Student: What surface does this nanobody cover on its target, the crossover junction endodeoxyribonuclease RusA?

Target sequence: MVKIILDAEIPLSPPSVNTYWRANGNRRFITPKGVKFKKDMGYWVKPVMSDKRLKCELTLHFATKRKADIDNFTKAIFDSLVQNGLCVDDEQFDELHIKRGEVIKGGLIKIRVIEI

Starting nanobody: EVQVVESGGGLVQPGGSLRLSCAASGFSSGFVINTMAWYRQAPGNQHERVAIINYNGITYYRDSVKGRFTISRDNAKNTGYLQMNSLKSEDTAVYYCATRIKSPYTLGPPYDYWGQGTQVTVSS

Tutor: It covers a largely nonpolar loop, a helix end leading into an acidic stretch, and a short strand carrying two arginines. The structures and binding effects we discuss are all computed, not measured. Numbering runs sequentially along each chain, without an antibody scheme. Every swap is made in the nanobody, starting from the parent, meaning the best design so far.

Student: Tyr60 in CDR2 rests against the target's Val48 and Met49. What does Y60W do to affinity?

Tutor: It raises predicted affinity, so this design becomes the parent. Trp60 touches the same two nonpolar residues. Its ring may fit them more snugly, but the contacts alone don't explain the gain.

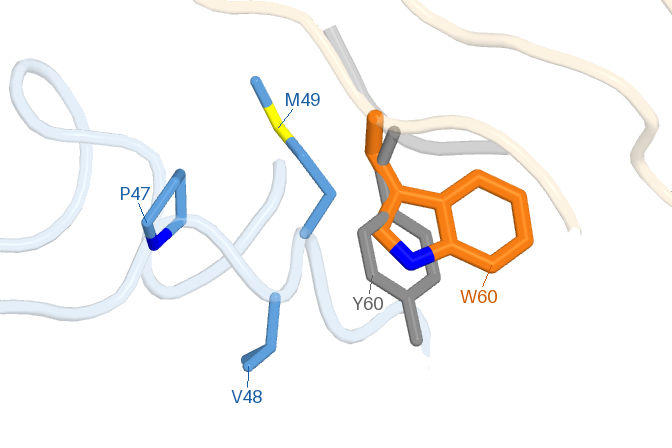
Y60W beside target Pro47, Val48 and Met49, with the old side chain gray, the new one orange and target residues blue. The close-ups each come from a single predicted structure, whose polar contacts are dashed; the text follows the consensus of the predictions, so the two can differ.

Student: Thr35 in CDR1 touches target Val88, Ile58 in CDR2 lies against Pro47, Met49 and Asn84, and Lys102 in CDR3 pairs with Asp89 and Asp90. Is binding lost with T35V/I58N/K102R?

Tutor: Predicted binding declines sharply, and the parent stays. The nanobody shifts position. Val35 still meets target Val88, but Asn58 keeps only Met49 and Arg102 only Asp89. Reduced packing and a missing salt bridge could both matter, though no single swap can be blamed.

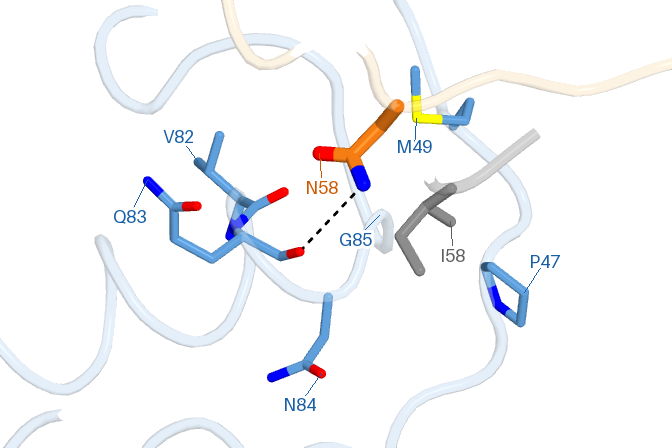
I58N among target Pro47, Met49, Gln83 and Asn84.

Student: Val32 in CDR1 has no steady contact, Trp60 covers target Val48 and Met49, and Arg100 in CDR3 forms salt bridges with Asp89 and Glu91. What is the expected effect of V32I/W60N/R100Y?

Tutor: It is expected to diminish binding. Ile32 still finds no partner, while Asn60 keeps the packing and adds hydrogen bonds to the target backbone at Pro47 and Val48. Tyr100 leans on target Val88 and gives up both salt bridges, a plausible cost that this combination cannot isolate.

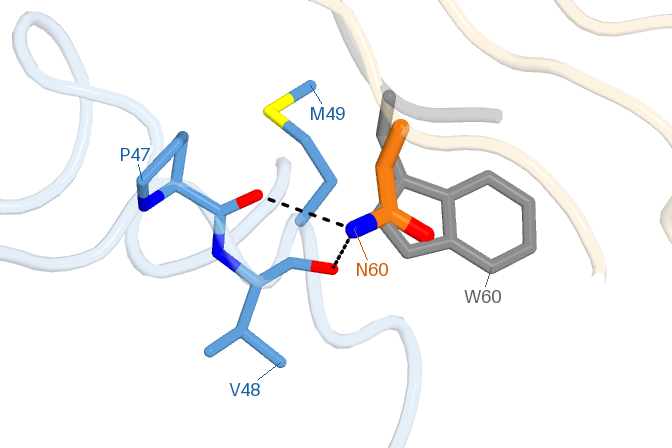
W60N beside target Pro47, Val48 and Met49.

Student: Tyr105 in CDR3 lies against target Arg27, and its backbone hydrogen-bonds to that of Arg28. Is the Y105T design a better binder than the parent?

Tutor: No, it is predicted to be poorer. Thr105 retains the backbone bond but loses the contact with target Arg27. A short, branched side chain probably cannot replace a flat ring lying along an arginine.

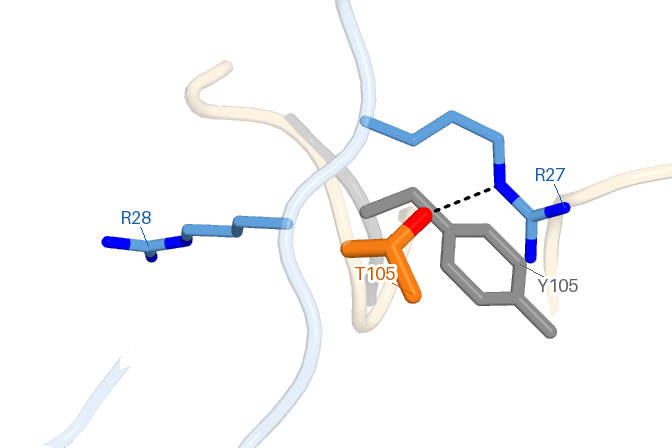
Y105T beside target Arg27 and Arg28.

Student: Y105R replaces that same ring beside target Arg27. Would you class binding as increased, decreased or unchanged?

Tutor: Greatly decreased in the prediction. No reliable bound arrangement emerges, so there are no new contacts to read. A positive charge may be unwelcome beside the target's Arg27 and Arg28.

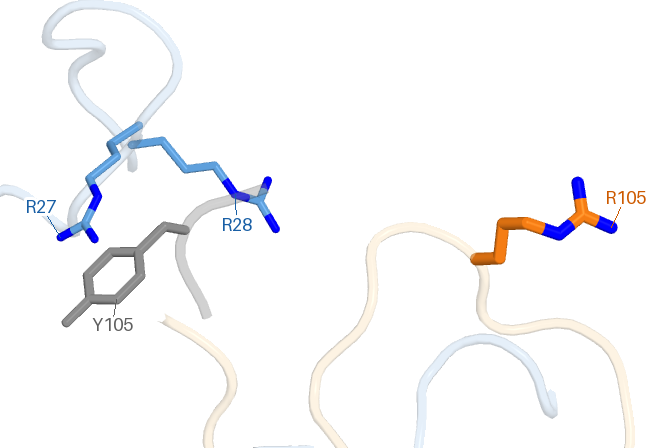
Y105R laid onto the earlier design's pose, beside target Arg27 and Arg28.

Student: Ile58 touches target Pro47, Met49 and Asn84, while CDR3's Tyr105 and Leu107 lie against Arg27 and Arg28 respectively. What does I58L/Y105L/L107I do to affinity?

Tutor: It reduces computed affinity severely, and the nanobody's placement becomes uncertain. The new side chains are all hydrophobic, which suggests that shape or aromatic character matters too, though we can't tell at which position.

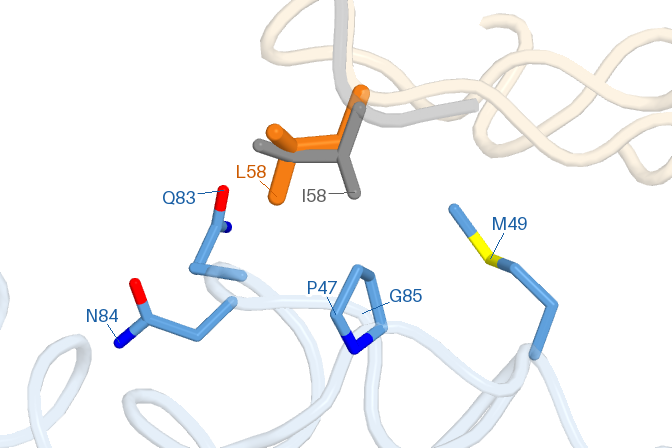
I58L among target Pro47, Met49, Gln83 and Asn84.

Student: Arg100 pairs with the target's Asp89 and Glu91. Is binding lost with R100Y alone?

Tutor: Yes, modelled binding declines steeply, with no dependable picture of the complex. Neutral tyrosine cannot form salt bridges, so the likely lesson is that this acidic stretch needs a positive partner.

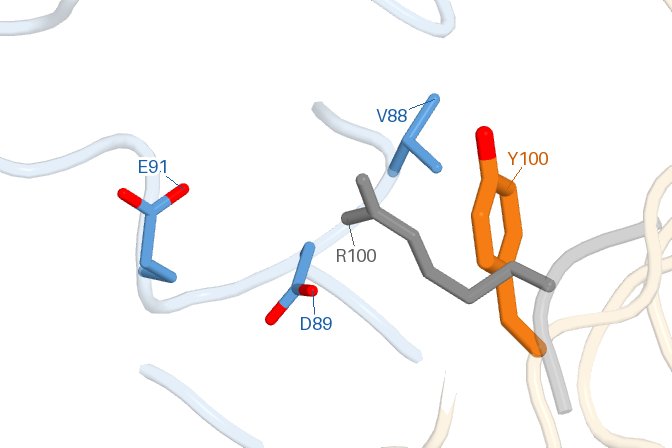
R100Y near target Val88, Asp89 and Glu91.

Student: The parent still has Trp60 over target Val48 and Met49. What should I expect from W60D?

Tutor: Expect much weaker binding. Asp60 touches both residues, but the binder's Ile52 loses target Val88, and its Asn54 and Ile58 lose Met49. Placing a carboxylate against nonpolar groups probably strips away water without offering a compensating charge.

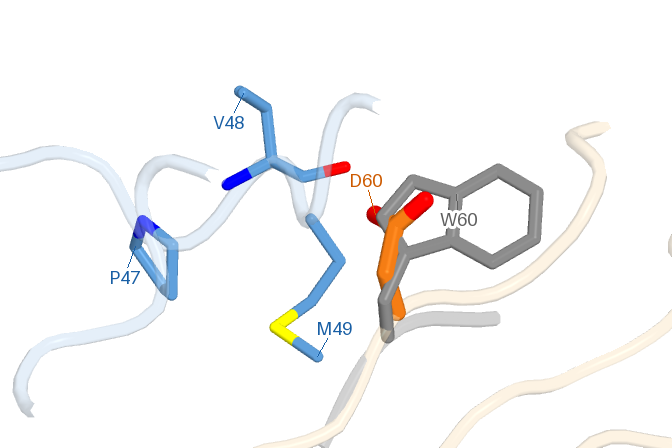
W60D beside target Pro47, Val48 and Met49.

Student: Thr35 sits against target Val88. Does the T35I design bind better than the parent?

Tutor: No, it is predicted to bind far worse, and it has no trustworthy placement on the target. Isoleucine might seem a natural partner for valine, but it may be too bulky here, or the threonine hydroxyl may matter.

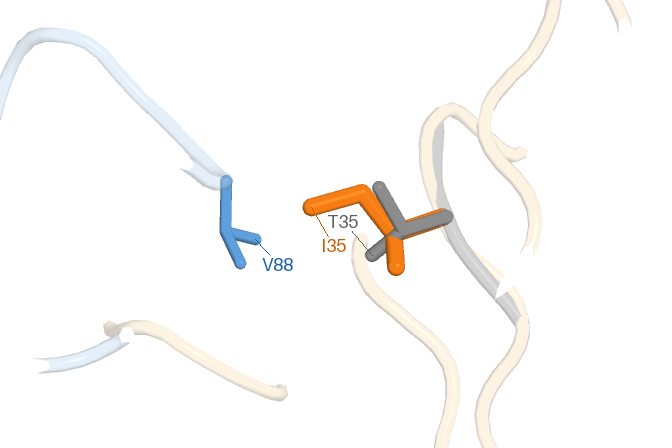
T35I laid onto the earlier design's pose, beside target Val88.

Student: Asn56 in CDR2 hydrogen-bonds to target Gln83, Arg100 pairs with Asp89 and Glu91, and Leu107 touches Arg28. How would you classify binding with N56G/R100Y/L107D?

Tutor: As strongly decreased, by computation, and the complex is too uncertain to describe. R100Y is already very damaging alone, so this says little about the other two swaps.

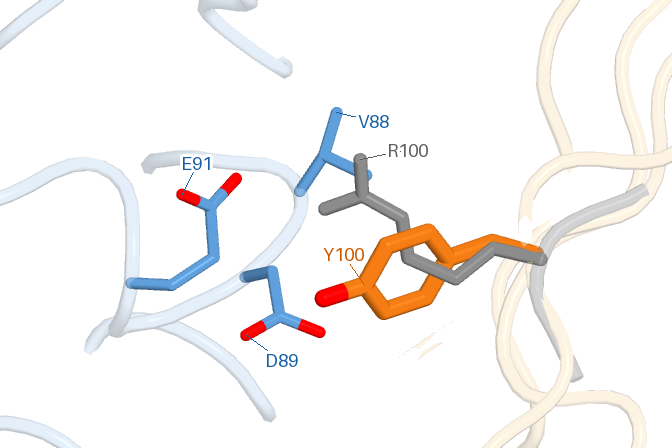
R100Y laid onto the earlier design's pose, near target Val88, Asp89 and Glu91.

Student: Thr106 in CDR3 only grazes target Asn26 and Arg28. What does T106M do to affinity?

Tutor: It leaves predicted affinity about the same, and the parent keeps threonine. Met106 just brushes target Asn26, so this side chain probably contributes little to the interface.

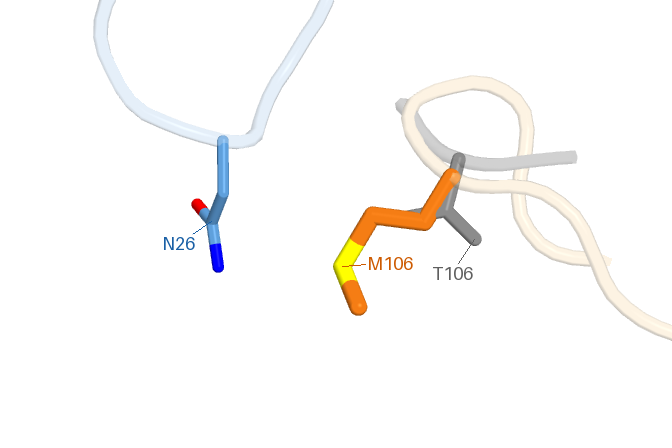
T106M near target Asn26.

Student: Thr59 in CDR2 skims target Pro47, Trp60 covers Val48 and Met49, and Pro110 in CDR3 hardly reaches Asp89. Is binding lost with T59Y/W60N/P110G?

Tutor: No, the prediction is a gain, and all three swaps enter the parent. Asn60 keeps the packing and hydrogen-bonds to the backbone of target Pro47. Tyr59 lightly touches Pro47 and Met49, and Gly110 has no steady contact. The binder's Asn34 gains a hydrogen bond to the backbone of target Val88, although CDR2 loses some packing against Val88 and Met49. The new bonds may outweigh that loss, but the credit belongs to the set, since W60N also appears in an earlier, poorer design.

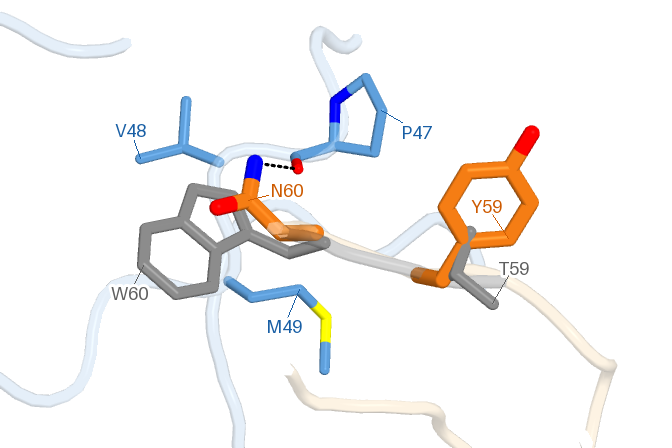
W60N and T59Y beside target Pro47, Val48 and Met49.

Student: Ile52 in CDR2 now touches target Met49, Asn60 holds Pro47 through Met49, and Arg100 pairs with Asp89 and Glu91. Is I52L/N60T/R100N a better binder than this parent?

Tutor: No, it is computed to be far poorer. The nanobody moves, with Leu52 meeting target Val88, Thr60 keeping only Met49, and Asn100 lacking any steady partner. Framework Arg49 also loses its hold on target Met49. Removing the charge at binder position 100 is again a suspect, though not isolated here.

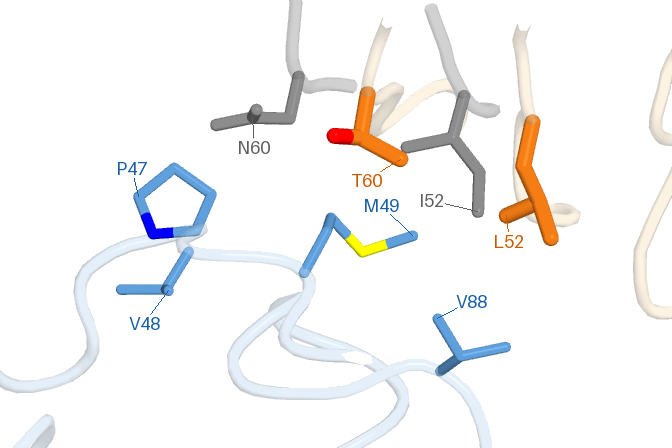
N60T and I52L near target Pro47, Val48, Met49 and Val88.

Student: Asn54 in CDR2 hydrogen-bonds to the backbone of target Gln83, and Tyr59 grazes Pro47 and Met49. Tyr105 lies against target Arg27 and Phe29, with its backbone bond to Arg28. Is binding increased, decreased or unchanged with N54G/Y59V/Y105K?

Tutor: Heavily decreased, as modelled. Gly54 and Val59 make only glancing contacts, and Lys105 puts a positive charge near target Arg27. Repulsion there would agree with Y105R, although the lost hydrogen bonds may contribute too.

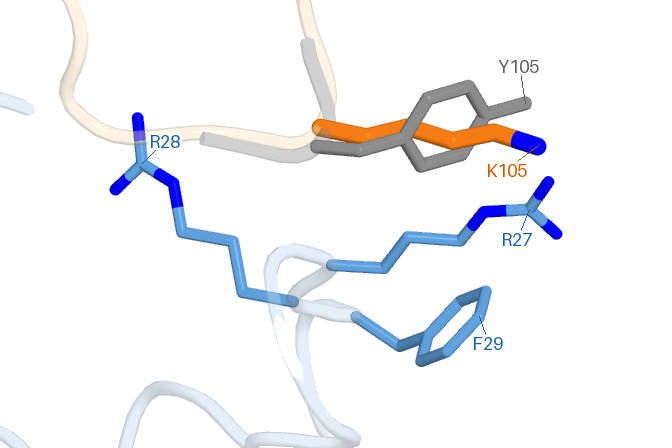
Y105K beside target Arg27, Arg28 and Phe29.

Student: Pro104 in CDR3 scarcely meets target Arg28. What is the expected effect of P104W?

Tutor: It is expected to weaken binding. Trp104 hardly reaches Arg28 either, while the binder's Tyr105 loses its backbone bond and its contact with target Phe29, and Leu107 comes off Arg28. Proline's rigidity probably helps shape the loop so that its neighbors can engage.

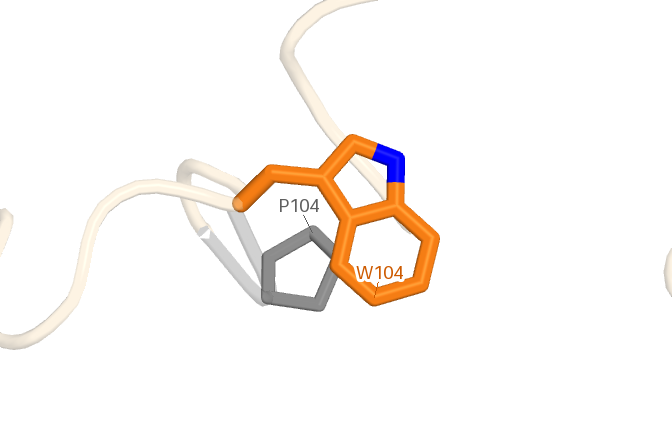
Close-up of P104W, with no target residue near enough to be drawn.

Student: In this parent, Ile58 rests on target Pro47 and Asn84. Is the I58Y design the better binder?

Tutor: No, it is predicted to be much poorer. Tyr58 keeps both contacts and adds target Met49 and Gly85, yet the binder's Asn34 and Asn54 lose their hydrogen bonds to the target backbone. The larger ring may push its surroundings out of alignment, so touching more residues need not mean fitting better.

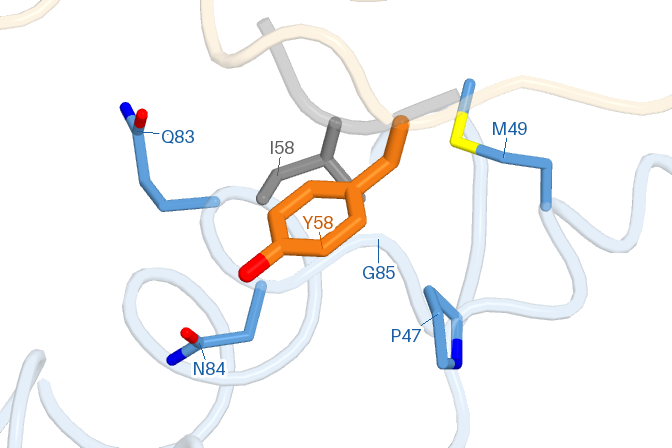
I58Y among target Pro47, Met49, Asn84 and Gly85.

Student: Leu107 lies against target Arg28. What does L107D alone do to affinity?

Tutor: It raises predicted affinity, and the swap is kept. Asp107 forms a salt bridge with Lys75 on a target helix, and the binder's Lys102 adds packing against Asp89. An acid probably suits this basic neighborhood better than leucine does. The earlier combination with N56G and R100Y hides that benefit.

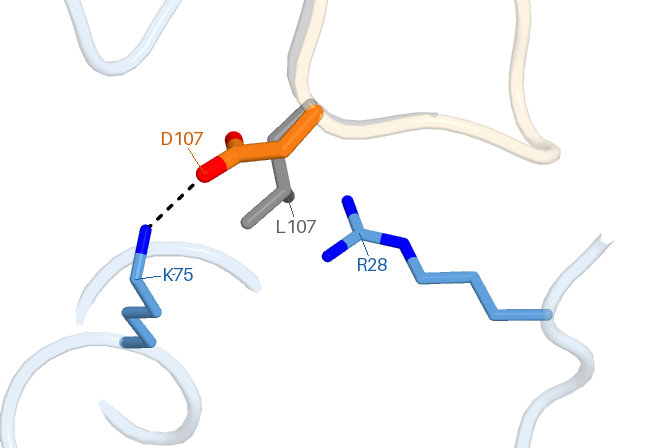
L107D near target Arg28 and Lys75.

Student: Which design is best overall?

Tutor: The one carrying T59Y/Y60N/L107D/P110G relative to the start. It is predicted to bind far better than the starting nanobody, with a confidently modelled interface.

Its sequence: EVQVVESGGGLVQPGGSLRLSCAASGFSSGFVINTMAWYRQAPGNQHERVAIINYNGIYNYRDSVKGRFTISRDNAKNTGYLQMNSLKSEDTAVYYCATRIKSPYTDGPGYDYWGQGTQVTVSS

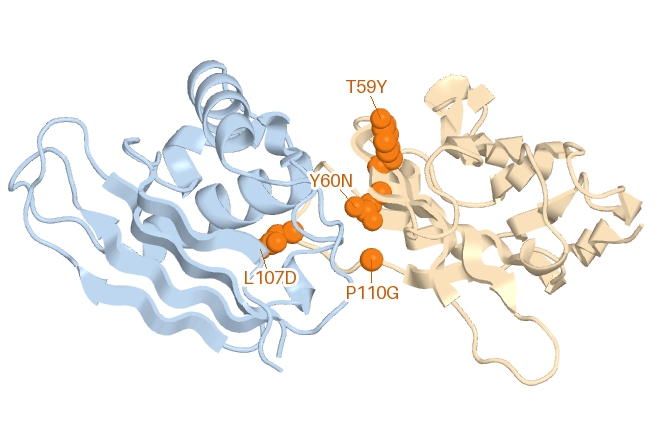
The final complex, with the target pale blue, the binder pale orange and side chains that differ from the start as orange spheres.

Student: What does this target want from a binder?

Tutor: The predictions favor a CDR3 with charges matched to each patch: Arg100 and Lys102 facing the target's Asp89, Asp90 and Glu91, and Asp107 facing its Lys75. They also favor aromatic Tyr105 along the target strand, probably positioned by Pro104.

In CDR2, they favor compact, nonpolar Ile58 and an uncharged residue at position 60 over target Val48 and Met49, either tryptophan or, alongside Tyr59 and Gly110, asparagine. Small Thr35 suits target Val88. The binder's Asn34, Asn54 and Asn56 supply hydrogen bonds, and framework Arg49 pairs with target Asp51, though no swap tests these four individually.

On the binder, the predictions argue against removing the charge at 100, placing a positive charge at 105 or a negative one at 60, and adding bulk at 35, 58 or 104.